# Side-chain replacements in a nanobody against yeast COP9 signalosome subunit 9

The target was COP9 signalosome complex subunit 9 from Saccharomyces, or possibly one domain of it. The modelled binding site combined helical surfaces with a short strand and neighbouring loops.

Target sequence: MREETIRALEEPHKYHYKAEWLESKDLDERQLFEIFAFGNIKDVPEDTTLTSSMRSKLEKLTLITLSETYNELTYENIRKQCQIEDNSIIENHLIQLQDIFKVEIDSVNLSIIFLKRLDCRDVYCNERELVVIENPRVTKECLVNNLRKWKIKLKQDILDQSK

Starting nanobody (VHH): QVQLQESGGGLVQAGDSLRLSCTTSGSTSRIKLIGWFRQAPGEEREFGASITDDDLINYADSVKGRFTISRDNAKNTVYLQMNSLKAEDTAVYYCAAGLNMYQIGLEFQEYWGQGTQVTVSS

Computed backbone of the complex, before any changes:
Amino acid sequence: MREETIRALEEPHKYHYKAEWLESKDLDERQLFEIFAFGNIKDVPEDTTLTSSMRSKLEKLTLITLSETYNELTYENIRKQCQIEDNSIIENHLIQLQDIFKVEIDSVNLSIIFLKRLDCRDVYCNERELVVIENPRVTKECLVNNLRKWKIKLKQDILDQSK
Amino acid sequence: QVQLQESGGGLVQAGDSLRLSCTTSGSTSRIKLIGWFRQAPGEEREFGASITDDDLINYADSVKGRFTISRDNAKNTVYLQMNSLKAEDTAVYYCAAGLNMYQIGLEFQEYWGQGTQVTVSS
Repeated sequence: MREETIRALEEPHKYHYKAEWLESKDLDERQLFEIFAFGNIKDVPEDTTLTSSMRSKLEKLTLITLSETYNELTYENIRKQCQIEDNSIIENHLIQLQDIFKVEIDSVNLSIIFLKRLDCRDVYCNERELVVIENPRVTKECLVNNLRKWKIKLKQDILDQSK
Repeated sequence: QVQLQESGGGLVQAGDSLRLSCTTSGSTSRIKLIGWFRQAPGEEREFGASITDDDLINYADSVKGRFTISRDNAKNTVYLQMNSLKAEDTAVYYCAAGLNMYQIGLEFQEYWGQGTQVTVSS
């Protein structure tokens, strides 16, 4: 695996990997970019070795996915879903993810409440066949946005012809 | 092939409680999520609550605090406990099963039950 690929997968505060996935020519690198773009820690194949920094990144990416679906999660939920043993690691990840979402800690229920989302994960829109991820998250927003872009392009083409 | 069977619907008074059950059978190993959806007369079907195979739970705002979803794996059954029922809770309640724990919308669910009627009189 190229050093450039390792650097990208480890880069602090980088949470979007769709461009790298689309541009990758090597199958093994493409599979990693697919997982980091659209997948979570549990999607890593058993024969795949991650550096500790890559694993930490994927734990954070998994937290972002969870925040997009669930308004509140217990520390136990997060430990299981992100495969993290220590609540202090979860809290360090939440601090690093302040540019993605805002949270409140409920000390009584030992839970994290997601208050505001500033960014989200990459959206899969069938740009390329998936190799690792079997049941990708599919969003209606992607389909609507593609139809809206097509509608705008059609309107512009009609306007250009009238000139 | 997966089958879902709802039960426990009926006619109740406002303020009462009711417990719905959804029993799954068939080839269930790929199921990651069971959800309850409801359809009031003249309305579109809407999300109520969901639970994953890891016990991650989500509720619609309209039922949060009043409804509780739970699971009994030994019986392959998901329950919806509905407390403090209101007339606007009157609907056909459907359970559904999905293959992706991160997609709770009705359009993403693979398998559906036939529904059970809940009627709340005021």

Residues are numbered sequentially along each chain, without an antibody numbering scheme. All structures and outcomes came from computational prediction, and none was measured in an assay.

In the starting design, the binder's CDR2 loop faced target K42, T69, Y70, N77 and Q81. CDR3 reached target N40, the stretch from T65 to Y70 and the segment from N135 to K140. Each round modified the baseline, meaning the best design so far, and was compared with it.

## CDR2 and CDR3 around target T69 and Y70

Round 1 introduced D55E/L56S in CDR2 and ranked worse. Binder L56 had rested against target Y70, N77 and Q81, whereas serine reached only Q81, with a hydrogen bond. E55 merely grazed target K80, and binder D54 and M101 each lost a hydrogen bond. Reduced nonpolar packing was a plausible cause, although the replacements were not separated.

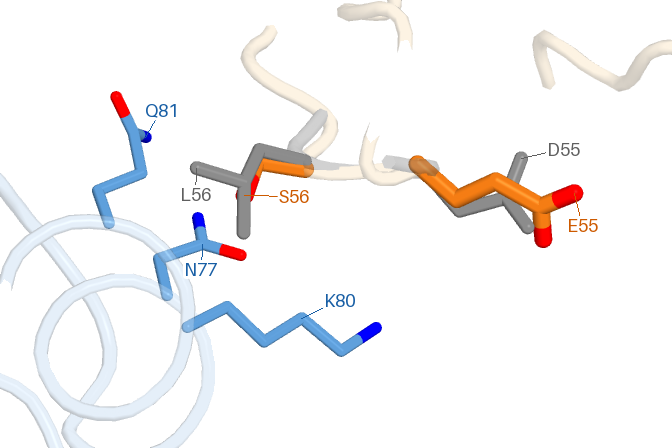
D55E/L56S near target N77, K80 and Q81, with the old binder laid onto the new pose (old side chains gray, new ones orange, target residues blue). Only one of the repeated predictions is pictured each time, with dashes for its possible hydrogen bonds; the text counts only contacts that most of the models share.

In round 2, T52F/Y102L was predicted to be very harmful. Y102 in CDR3 had lain against target N40, T65, L66 and R137, while T52 in CDR2 only brushed Y70. The variant could not be placed reliably, so either losing the tyrosine or adding bulk at position 52 could have been responsible.

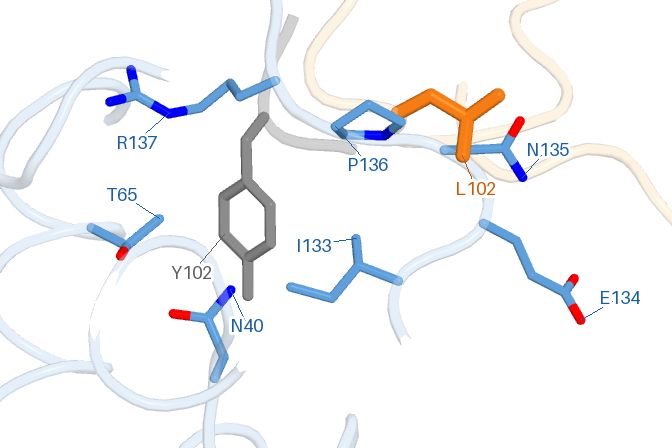
Y102L laid onto the earlier pose, near target N40, T65 and I133 to R137.

The CDR2 replacement D55Q, in round 3, was predicted to be harmless but brought no gain and was not kept. Neither side chain made steady contact with the target, suggesting that the negative charge contributed little.

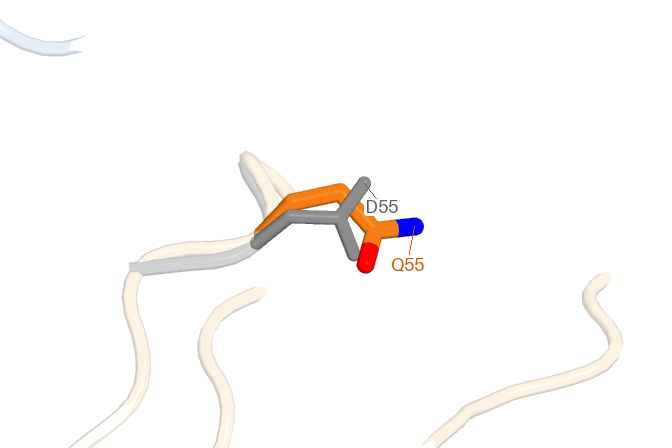
D55Q, with no target residue close enough to draw.

Round 4 tested I57L in CDR2, which ranked about the same and left the baseline unchanged. Both isomers only skimmed target Y70, consistent with a peripheral position where the branching of the side chain mattered little.

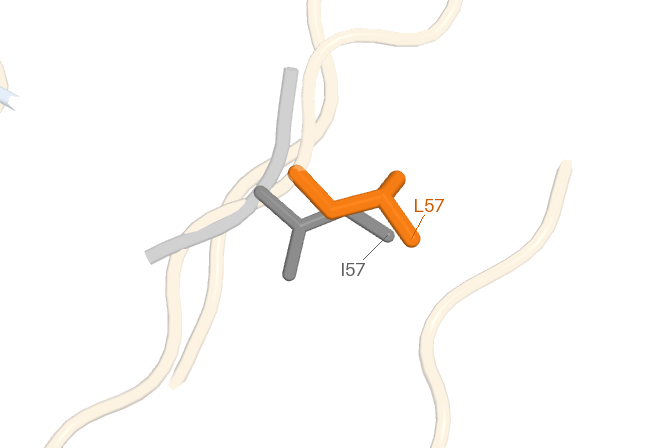
I57L, with no target residue within drawing range.

I57G/Y102E ranked far worse in round 5. The glutamate hydrogen-bonded to target N40 and kept the backbone bond to T69, but packing against L66 and R137 disappeared. The pose shifted, and binder L56 came away from target Q81. A carboxylate was probably a poor substitute for the broad aromatic ring, though glycine may also have loosened CDR2.

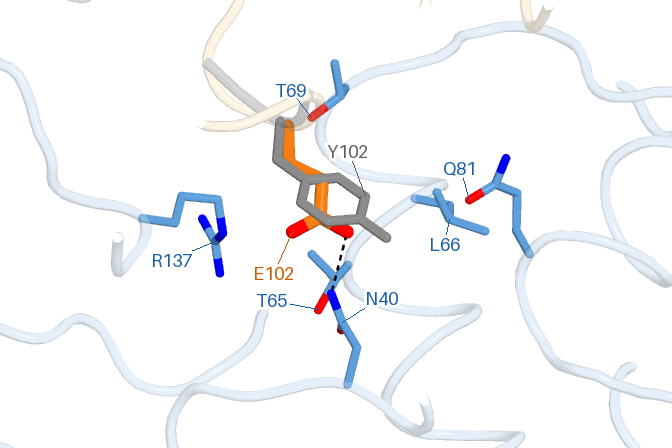
Y102E among target N40, T65, L66, T69 and R137.

Round 6 paired CDR2 and CDR3 replacements in L56P/F108W and was predicted to be harmful. Proline retained target Y70 and Q81 but lost N77. Tryptophan extended the contact at position 108 from target V138 to T139, K140 and L143. The wider contact did not yield a better design, perhaps because proline constrained the CDR2 backbone.

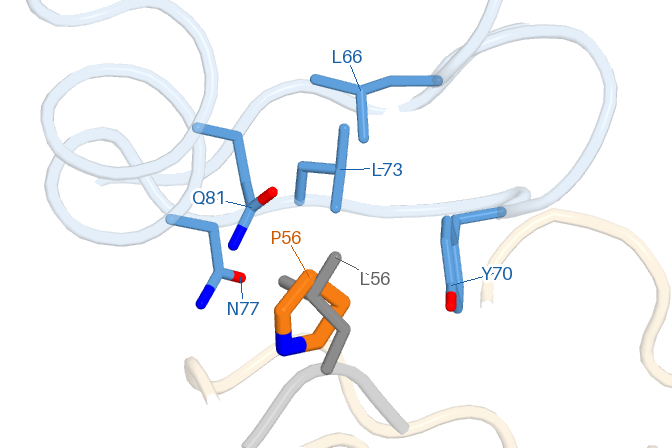
L56P beside target Y70, L73, N77 and Q81.

With L56D/L99M, round 7 ranked far below the baseline. No dependable pose emerged. Because L99 in CDR3 had scarcely touched target N135, the likelier cause was the charge introduced where binder L56 had covered target Y70, N77 and Q81.

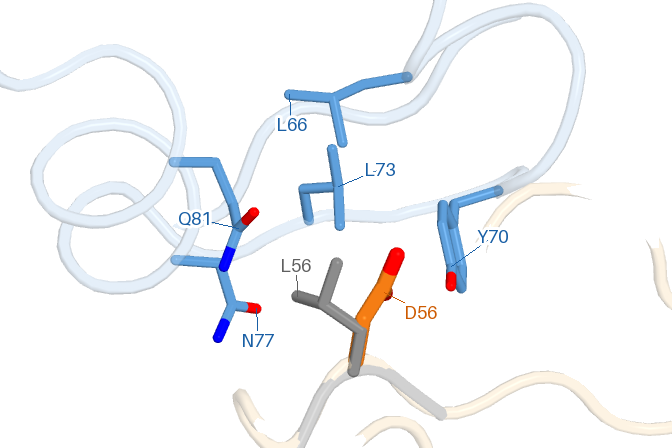
L56D laid onto the earlier pose, near target Y70, L73, N77 and Q81.

Round 8 made the single CDR2 replacement N58D, predicted to be very harmful. The asparagine had packed against target Y70 and hydrogen-bonded to the T69 backbone, but the variant's placement was uncertain. Aspartate has nearly the same shape, so the cost of burying a charge beside the ring and backbone was a reasonable explanation.

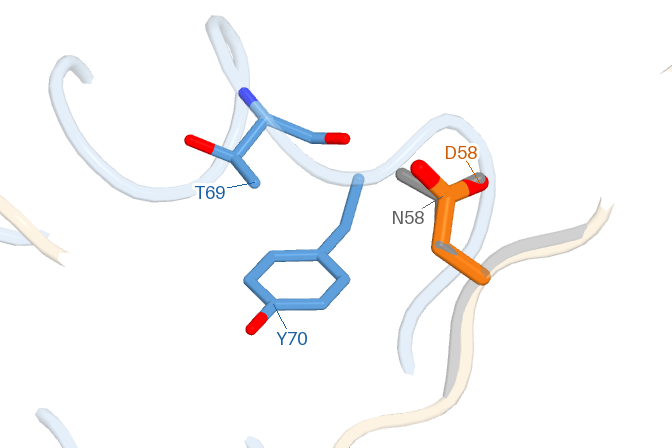
N58D laid onto the earlier pose, beside target T69 and Y70.

## CDR2 against target K42, Y70 and the Q81 helix

D54E/L99G ranked better in round 9 and became the baseline. In CDR2, E54 preserved the aspartate's salt bridge to target K42 and hydrogen bond to Q81, while binder L56 gained contact with target L73. G99 in CDR3, like the leucine, barely reached target N135. The longer acid may have let CDR2 settle differently, or glycine may have relaxed CDR3; neither was tested alone.

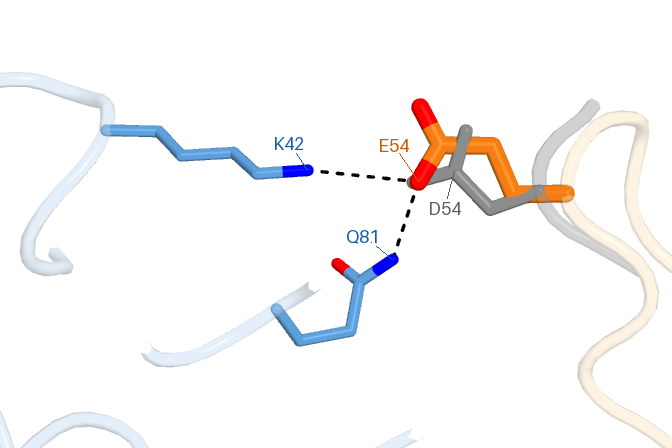
D54E with target K42 and Q81.

In round 10, N58A was predicted to be helpful and was carried forward. Alanine gave up the hydrogen bond to target T69 but stayed against Y70. The backbone of binder D55 gained a bond to target N77, while L56 lost target L73. Together with N58D, this suggested that a small nonpolar group suited the spot better than an amide, and much better than an acid.

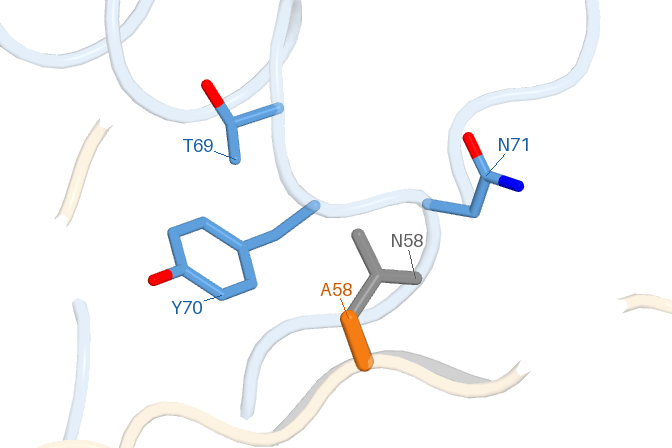
N58A beside target T69, Y70 and N71.

Round 11 placed L56M/I57F in CDR2 and ranked worse. Methionine kept the leucine's partners and added target L66 and L73, while F57 remained marginal to target Y70 and E72. A salt bridge between binder K64 and target E72 was lost, but the contacts did not clearly explain the result.

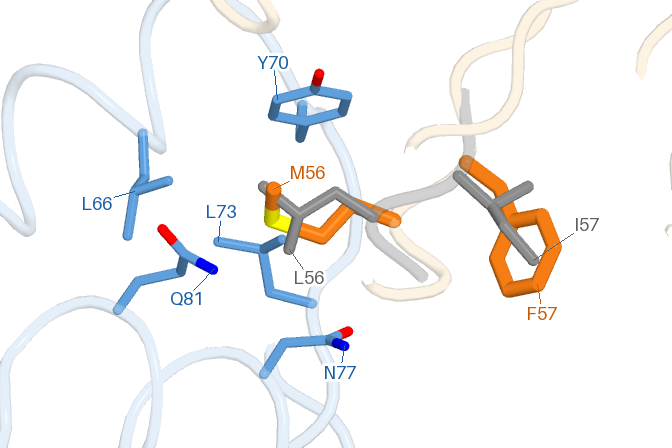
L56M/I57F near target L66, Y70, L73, N77 and Q81.

Round 12, L33A/D55N, ranked better and supplied the next baseline. Position 33 in CDR1 lost its faint contact with target Y70, and N55 only grazed N77 where D55 had made a backbone bond. Binder T52 now packed against target Y70, and L56 regained L73, although the binder lost its K64 salt bridge, its N100 hydrogen bond and the contact of Y102 with target R137. The benefit may have come indirectly from reseating CDR2 and could not be assigned to either replacement.

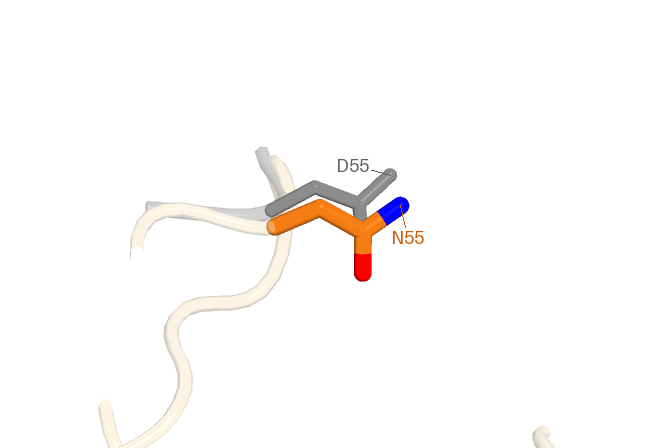
D55N, with no target residue near enough to show.

E54Y/L56F was predicted to be very harmful in round 13 and gave no trustworthy pose. It removed the acid paired with target K42 and enlarged the side chain fitted among target Y70, L73, N77 and Q81. Lost charge pairing, crowding by the rings, or both could have accounted for this.

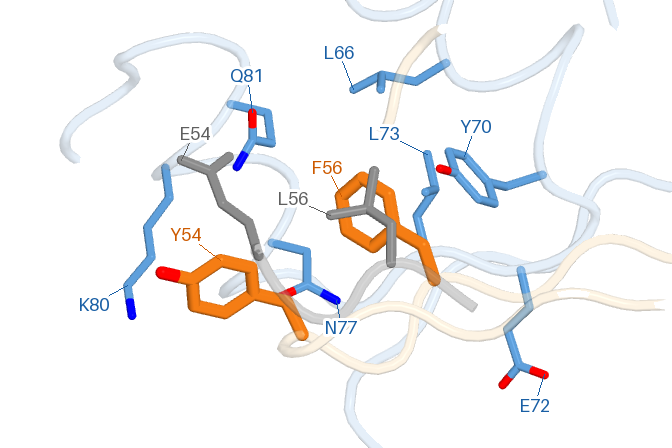
E54Y/L56F with target Y70, L73, N77, K80 and Q81.

## CDR3 between the target's T65 helix and R137 loop

Round 14 introduced Q103D in CDR3, which ranked worse. Glutamine had lain along target R137 and hydrogen-bonded to the V138 backbone. The shorter aspartate exchanged these for a salt bridge with R137, and binder T52 and N100 lost packing. The new charge pair apparently did not compensate for the glutamine's reach.

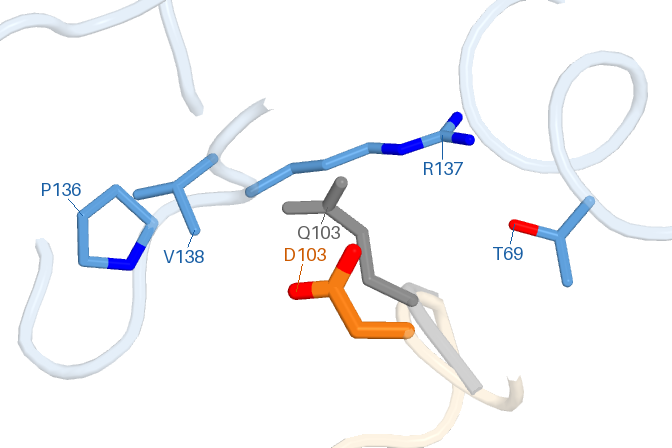
Q103D near target P136, R137 and V138.

In round 15, the CDR3 pair I104H/E107Q ranked far worse. Binder I104 had rested on target T69, whereas E107 by then hardly touched L143. Putting a polar ring in place of the isoleucine was the more obvious suspect, but the variant had no reliable pose, and loss of the charge at 107 could also have mattered.

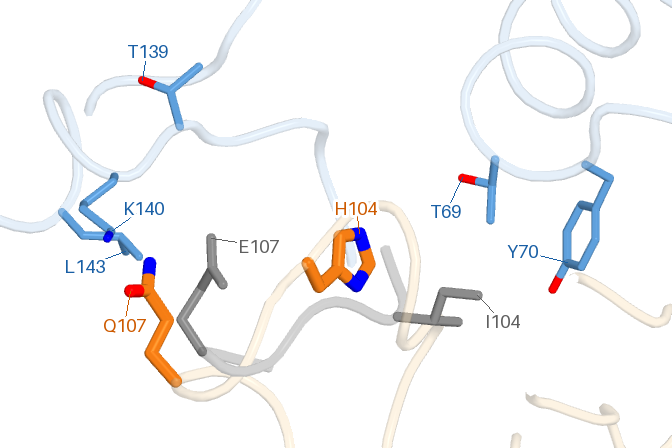
I104H/E107Q laid onto the earlier pose, near target T69, Y70, K140 and L143.

Y102F, in round 16, was predicted to be harmful. Phenylalanine held target T65 and L66 and the backbone bond to T69, but no longer reached N40. Binder E54 and N100 also lost packing, while the K64 salt bridge returned. Since only the hydroxyl was removed, this position appeared to favor the polar tip as well as the ring.

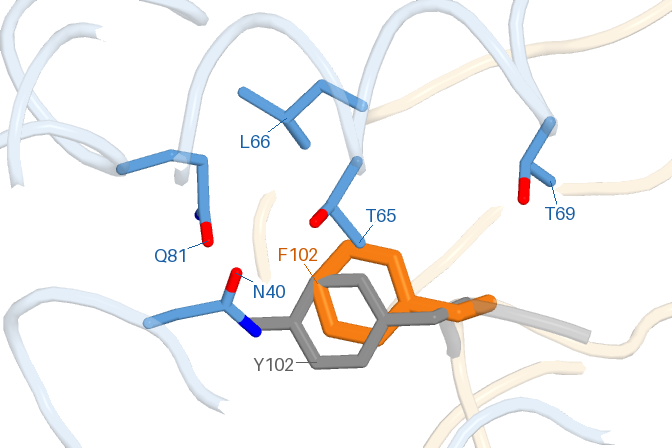
Y102F among target N40, T65, L66 and T69.

Round 17 tested I57L/F108Y and ranked far worse. Position 57 stayed peripheral, while Y108 traded packing against target V138 for a hydrogen bond to its backbone, and binder E54 lost target K80. I57L had been harmless on an earlier baseline, which pointed to the added hydroxyl disturbing a nonpolar contact.

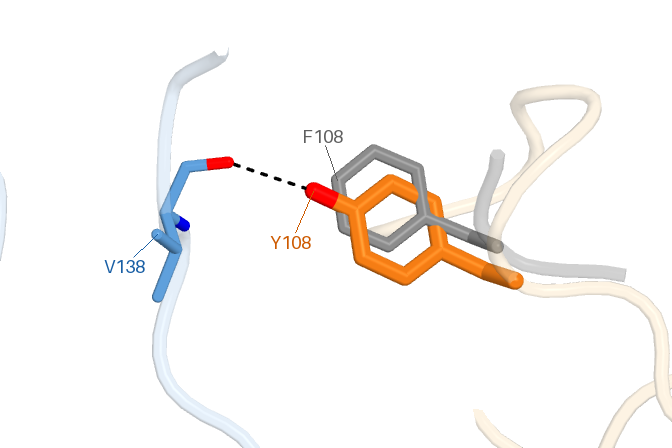
F108Y beside target V138.

## The interface as a whole

The best design was that of round 12, carrying L33A/D54E/D55N/N58A/L99G. It ranked far better than the start, and its interface was predicted with confidence.

Final sequence: QVQLQESGGGLVQAGDSLRLSCTTSGSTSRIKAIGWFRQAPGEEREFGASITDENLIAYADSVKGRFTISRDNAKNTVYLQMNSLKAEDTAVYYCAAGGNMYQIGLEFQEYWGQGTQVTVSS

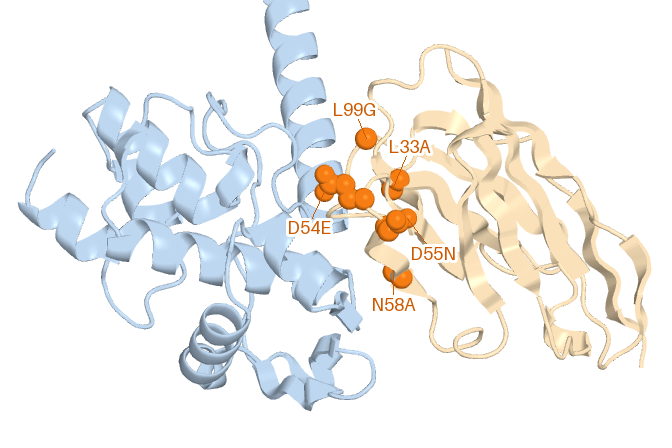
The final complex, with the target pale blue, the binder pale orange and side chains that differ from the start as orange spheres.

In CDR2, the predictions favored an acid at 54 facing target K42 and Q81, leucine at 56 against Y70, L73, N77 and Q81, and a small uncharged residue at 58, which flanked target Y70 together with binder T52. Every variant that replaced L56 ranked lower, although each carried a second replacement. Binder positions 55 and 57 tolerated modest changes.

In CDR3, they favored tyrosine at 102 against target N40, T65 and L66, and glutamine at 103 reaching the V138 backbone. Paired replacements suggested, less directly, keeping nonpolar I104 on target T69 and F108 on V138. Backbone hydrogen bonds from binder M101 and Y102 to target Y70 and T69 also held this loop in the model.

The predictions argued against acids at binder positions 58 and 103, and probably at 56 and 102, against removing the Y102 hydroxyl, and against giving up established packing for a new hydrogen bond or salt bridge.